The target was the 50S ribosomal protein L7ae from a Bacillota bacterium.

Target sequence, whose residues appear without a prefix: MSYLNMLGLAQAAGAVVAGEGAVEAALRKSRVRLLLLASDASSNTTKRFRNLARRFQVPLLVIPASKDELGKCIGKGMRAVVGLTRHEFARLIEQGVQHEERAKTL

Starting antibody Fv, with heavy (H:) and light (L:) chains each numbered sequentially: VH: QVQLQQSGAEVKKPGESLKISCEASGYTLRNYFIGWVRQMPGKGLEWMGIIFPAHSFTRYSPPFQGQVTITADRSITTAYLEWSSLKASDTAMYYCARPIGDPDDDDISPWGQGTLVTVSS VL: DIQMTQSPDSLAVSLGERATINCESSQTLRYNGYSTDVLAWYQQKPGQPPKLLISWNSKRASGVPDRFSGSGSGTSFTLTISSLQAEDVAVYYCQQYDREPDTFGQGTRLEIK

All structures and binding outcomes here were computed, not measured.

We began in CDR-H3 with H:G101D, at a glycine whose backbone hydrogen-bonded to that of H87. Predicted binding was improved, and this variant became the current lead. The aspartate kept that bond, formed a salt bridge with R86 and hydrogen-bonded to the backbone of H87 and E88. A carboxylate probably suited this spot because it could engage both the arginine and the nearby main chain.

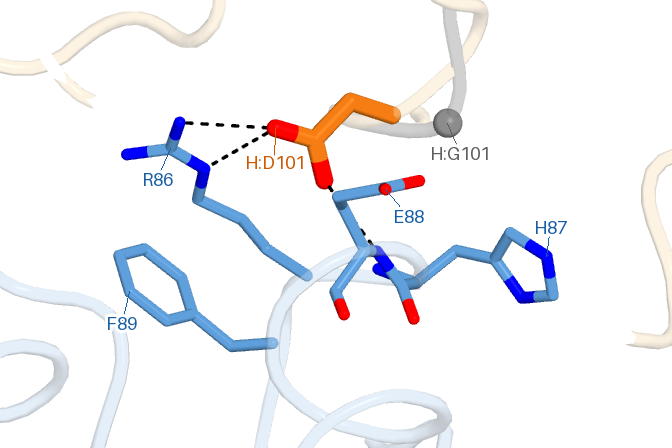
H:G101D beside R86, H87, E88 and F89, with the old side chain gray, the new one orange and target residues blue. Throughout, dashed lines are the polar contacts of just the one model drawn; the discussion ignores those that don't recur across predictions.

The next variant paired H:F33Q with L:S35N. The CDR-H1 phenylalanine had packed against E88, F89 and L92 on a target helix, and the CDR-L1 serine against Q57. Predicted binding was sharply reduced. The complex could not be modelled reliably, so there were no new contacts to read. Losing an aromatic ring from a largely hydrophobic patch was a plausible cause, though the asparagine may have contributed.

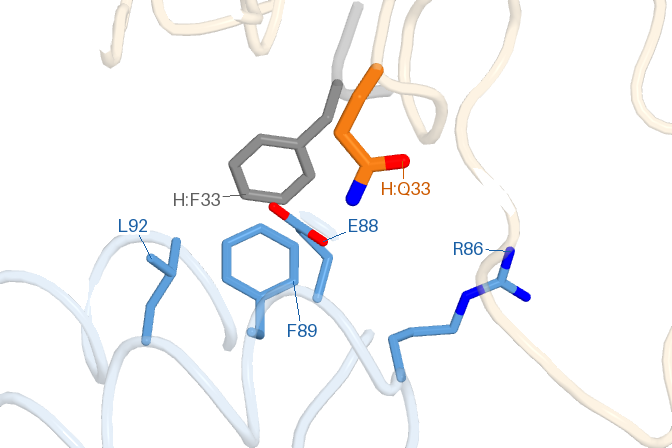
H:F33Q with target residues R86, E88, F89 and L92.

L:Y31S replaced a CDR-L1 tyrosine that lay against L34, P59 and E94 and hydrogen-bonded to the glutamate. Predicted binding was essentially unchanged, so we kept the current lead. The serine found no lasting partner, while H:F57 picked up L9. The tyrosine's contacts were apparently dispensable.

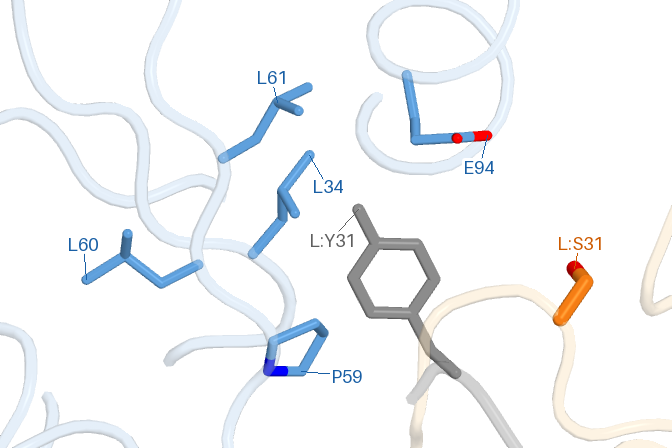
L:Y31S near L34, P59 and E94.

In CDR-L3 came L:D98L with L:E100I. The aspartate had only grazed H87 and R91, while the glutamate sat near the like-charged E88. This pair was computed to be favorable, and both entered the current lead. L:L98 stayed peripheral, but L:I100 packed against R91 and L92, with a backbone hydrogen bond to Q95, and neighboring L:R99 reached Q95 and Q98. Trading charge repulsion for nonpolar packing likely helped, although neither replacement was tested alone.

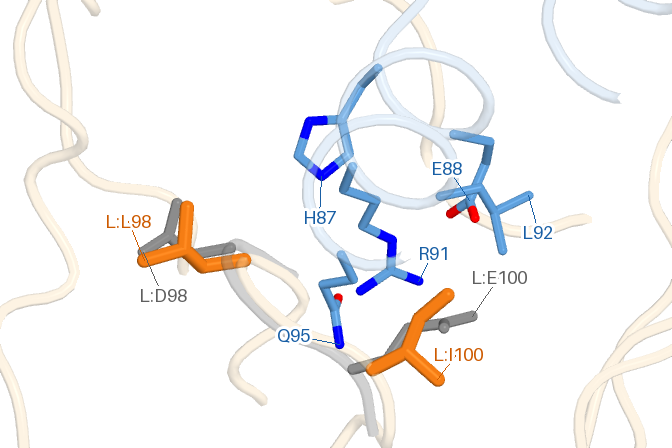
L:E100I and L:D98L along H87, E88, R91, L92 and Q95.

H:P103D and L:S35G then replaced a CDR-H3 proline resting on R33 and a serine that now only brushed Q57. The variant was predicted to bind more tightly, and both replacements were carried forward. H:D103 formed a salt bridge with R86, and H:D102 gained contact with R86 and a hydrogen bond to the H87 backbone, while H:D101 lost its main-chain bond there. L:G33 also paired backbones with Q57. The added charge and a more flexible CDR-L1 could each have helped.

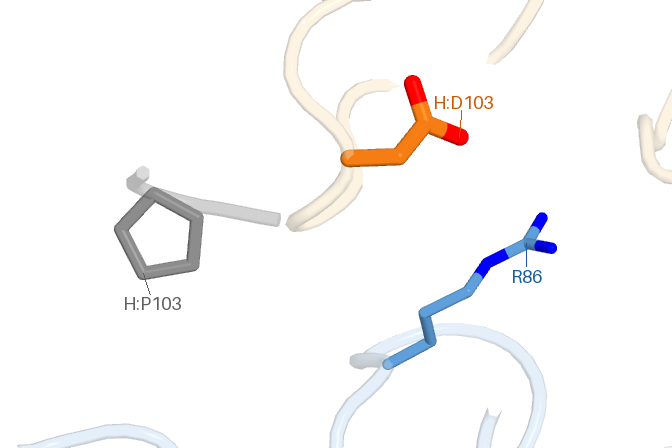
H:P103D beside R86, with the old binder laid onto the new pose.

We next tried H:H55L with L:I100E. The CDR-H2 histidine had touched L9, and the isoleucine R91 and L92. The predicted effect was negative. H:L55 reached L9 and A12, but the restored glutamate no longer packed on R91, L:D102 ended up near the like-charged E88, and H:F33 lost L92. This fitted a preference for a nonpolar residue at L:100, without ruling out a cost from the leucine.

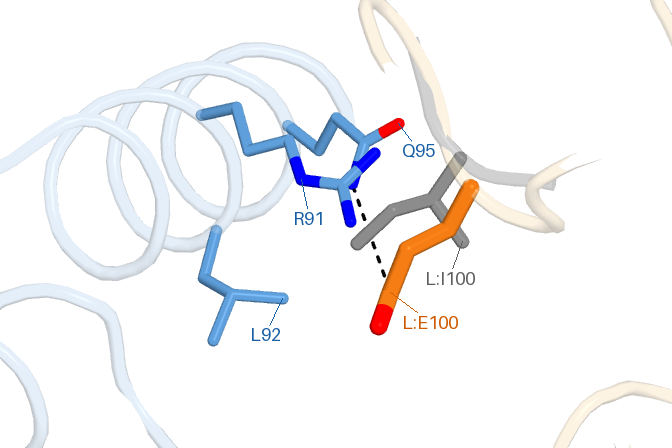
L:I100E with R91, L92 and Q95.

L:R30Y and L:Y34I both fell in CDR-L1. The arginine scarcely met Q57. The tyrosine, in the current lead, nestled among S30, V32, F56 and V58, hydrogen-bonded to the backbone of L27, R31 and V32, and paired its own backbone with F56 and Q57. The combination was predicted to impair binding. L:Y30 remained marginal, and L:I34 lay against R33 and H87 instead. Losing the tyrosine's network seemed the likelier cause, since isoleucine has neither ring nor hydroxyl.

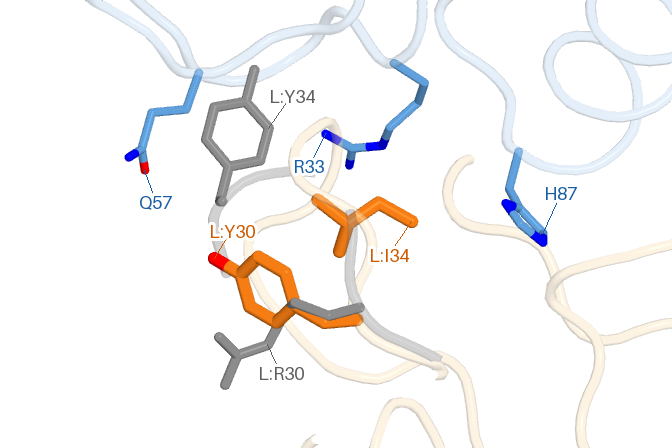
L:Y34I and L:R30Y near R33, Q57 and H87, with the old binder laid onto the new pose.

Another variant combined H:F33Y, at the ring on E88, F89 and L92, with H:F57N, at a CDR-H2 ring on M6 and L92. It was computed to be strongly unfavorable. The tyrosine kept the same neighbors, whereas the asparagine touched only M1. Lost hydrophobic packing at H:57 could explain this, as could a hydroxyl poorly accommodated at H:33.

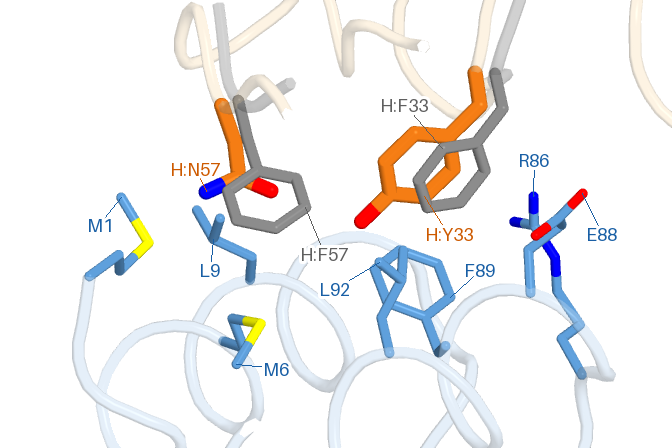
H:F33Y and H:F57N with M1, M6, L9, E88, F89 and L92.

H:F57M changed that same phenylalanine on M6 and L92, alongside H:I100Y at a CDR-H3 residue that skimmed H87 and E88. This variant was predicted to bind more weakly. The methionine touched M1, M6 and L9 but not L92, and the tyrosine hardly reached E88. Hydrophobicity alone may not have substituted for the ring's shape, though the bulkier H:100 could also have mattered.

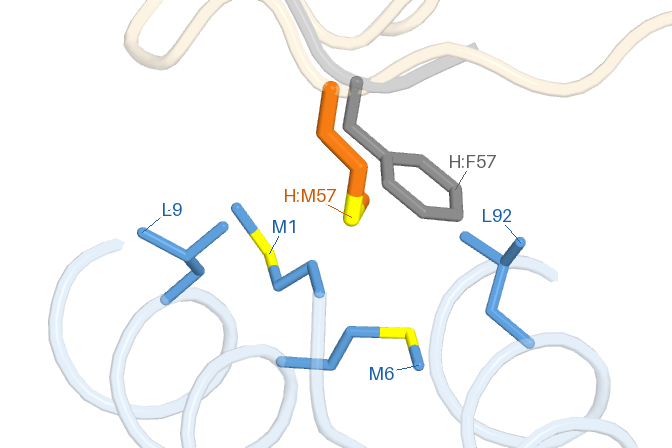
H:F57M among M1, M6, L9 and L92.

Then came H:Y32F, at a CDR-H1 tyrosine on the fringe of R86, and L:I100M, at the isoleucine on R91 and L92. Predicted binding was about the same, and neither was adopted. The phenylalanine stayed on the fringe, and the methionine reproduced the packing and the backbone bond to Q95. L:100 evidently tolerated another nonpolar chain of similar size.

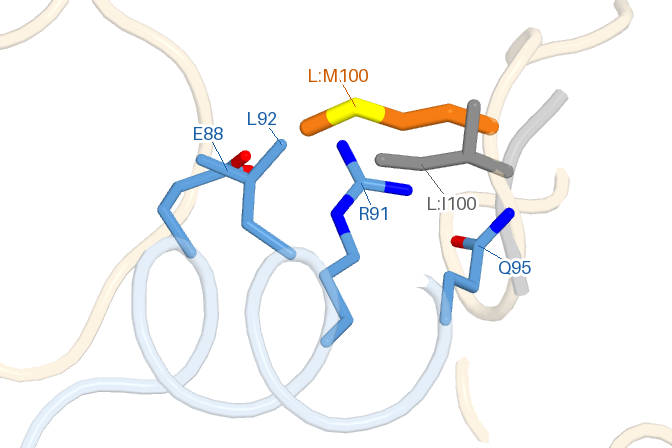
L:I100M with E88, R91, L92 and Q95.

L:Y97R replaced a CDR-L3 tyrosine that packed on H87 and made backbone hydrogen bonds with H87 and R91. Predicted binding was reduced. The arginine kept those bonds and gained a salt bridge with E88, but gave up the packing and approached the positive R91. Repulsion and the missing ring probably outweighed the new ion pair.

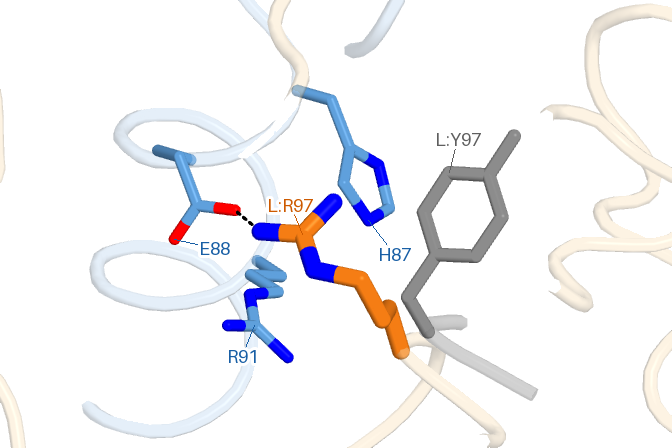
L:Y97R beside H87, E88 and R91.

H:D101W and L:L98Y replaced the aspartate bound to R86 and the H87 and E88 backbone, and a leucine at the edge of H87 and R91. The predicted effect was strongly negative. The tryptophan merely leaned on R86, without the salt bridge or hydrogen bonds, and the tyrosine stayed peripheral. Given the earlier gain from H:G101D alone, losing the carboxylate was the likely main cause.

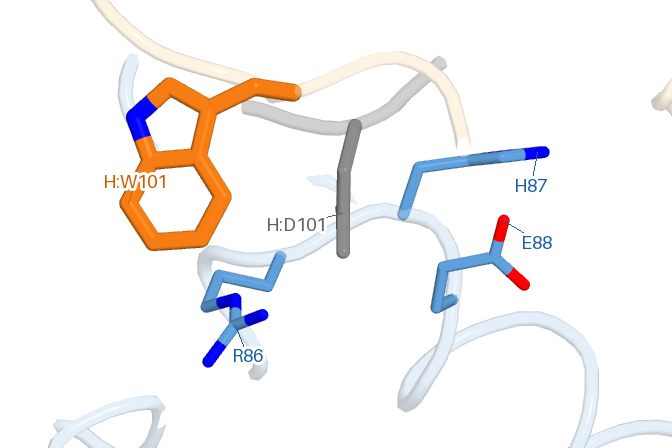
H:D101W with R86, H87 and E88.

In CDR-H2, H:F52R replaced a phenylalanine packed against F89. It was predicted to impair binding severely. The arginine still touched F89, but H:N31 lost both A13 and its backbone bond to R86, while new contacts appeared at Q95. A charge on this nonpolar surface presumably unsettled the neighboring interface.

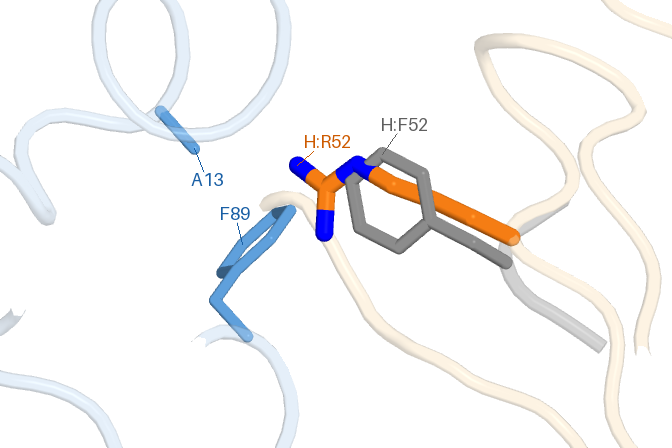
H:F52R near A13 and F89.

We also tested H:F57R, at the ring on M6 and L92, with L:G33Y, at the glycine paired with the Q57 backbone. Together they were computed to be unfavorable. The tyrosine kept that pairing and added packing on V58 and P59, but the arginine held only M6, and L:R99 lost its packing on Q95. Every replacement of H:F57 had lost L92, suggesting a common cause, though each had come with a second change.

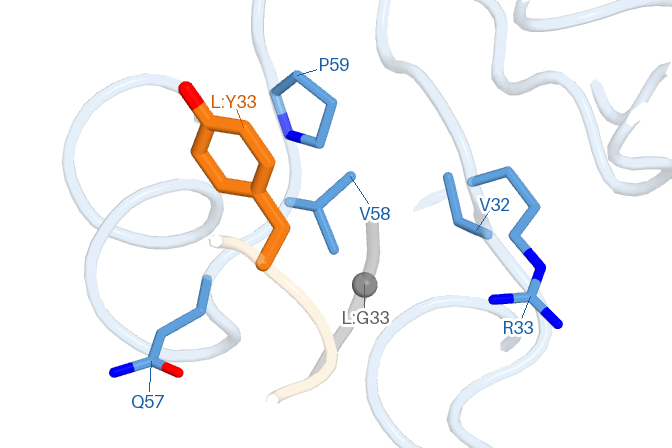
L:G33Y with V32, R33, Q57, V58 and P59.

L:D102N replaced the CDR-L3 aspartate that formed a salt bridge with R91. The variant was predicted to bind more weakly. The asparagine still hydrogen-bonded to R91, and since the two side chains are nearly the same shape, the charge itself probably mattered.

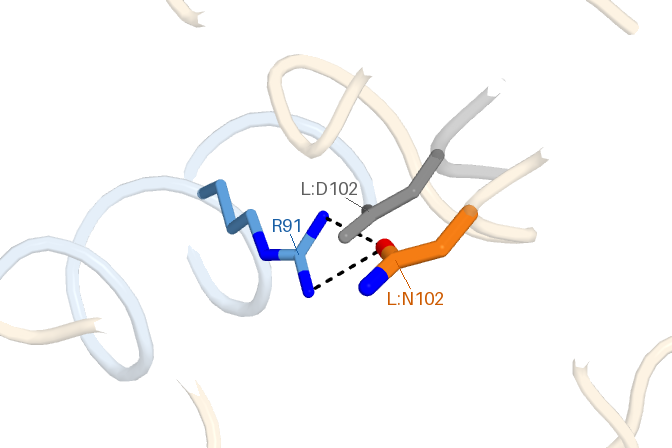
L:D102N beside R91.

H:D102W came with L:Y34L. This CDR-H3 aspartate had touched R86, formed a salt bridge with R33 and bonded to the H87 backbone, while the tyrosine held its network around V32 and F56. Predicted binding was reduced. The tryptophan only packed on R33, and the leucine just brushed Q57. Both sites lost their polar bonds, so either could have been responsible.

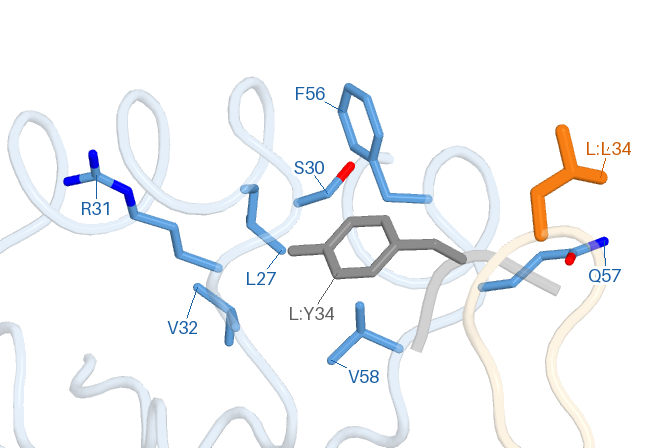
L:Y34L with L27, S30, R31, V32, F56, Q57 and V58.

The best design overall therefore carried H:G101D, H:P103D, L:S35G, L:D98L and L:E100I. It was predicted to bind far more tightly than the starting antibody, with a confidently modelled interface.

Its sequence: VH: QVQLQQSGAEVKKPGESLKISCEASGYTLRNYFIGWVRQMPGKGLEWMGIIFPAHSFTRYSPPFQGQVTITADRSITTAYLEWSSLKASDTAMYYCARPIDDDDDDDISPWGQGTLVTVSS VL: DIQMTQSPDSLAVSLGERATINCESSQTLRYNGYGTDVLAWYQQKPGQPPKLLISWNSKRASGVPDRFSGSGSGTSFTLTISSLQAEDVAVYYCQQYLRIPDTFGQGTRLEIK

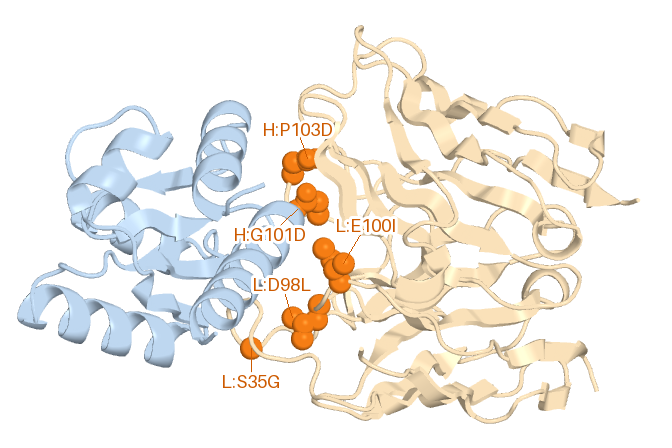
The whole final complex, with the target pale blue, the binder pale orange and side chains that differ from the start as orange spheres.

Taken together, the predictions favored carboxylates facing the target's arginines: H:D101 and H:D103 at R86, H:D102 at R33, and L:D102 at R91. They favored phenylalanines at H:33, H:52 and H:57 over the hydrophobic patch of M6, F89 and L92, and isoleucine or methionine at L:100 against R91 and L92. Tyrosine was preferred at L:97, on H87, and at L:34, where it could both pack and bond to target backbone. The evidence was clearest for H:101, H:52, L:97 and L:102, each changed alone.

The predictions argued against polar or charged side chains in place of those phenylalanines, an acid at L:100 near E88, a positive charge beside R91, and bulky rings in place of the CDR-H3 aspartates.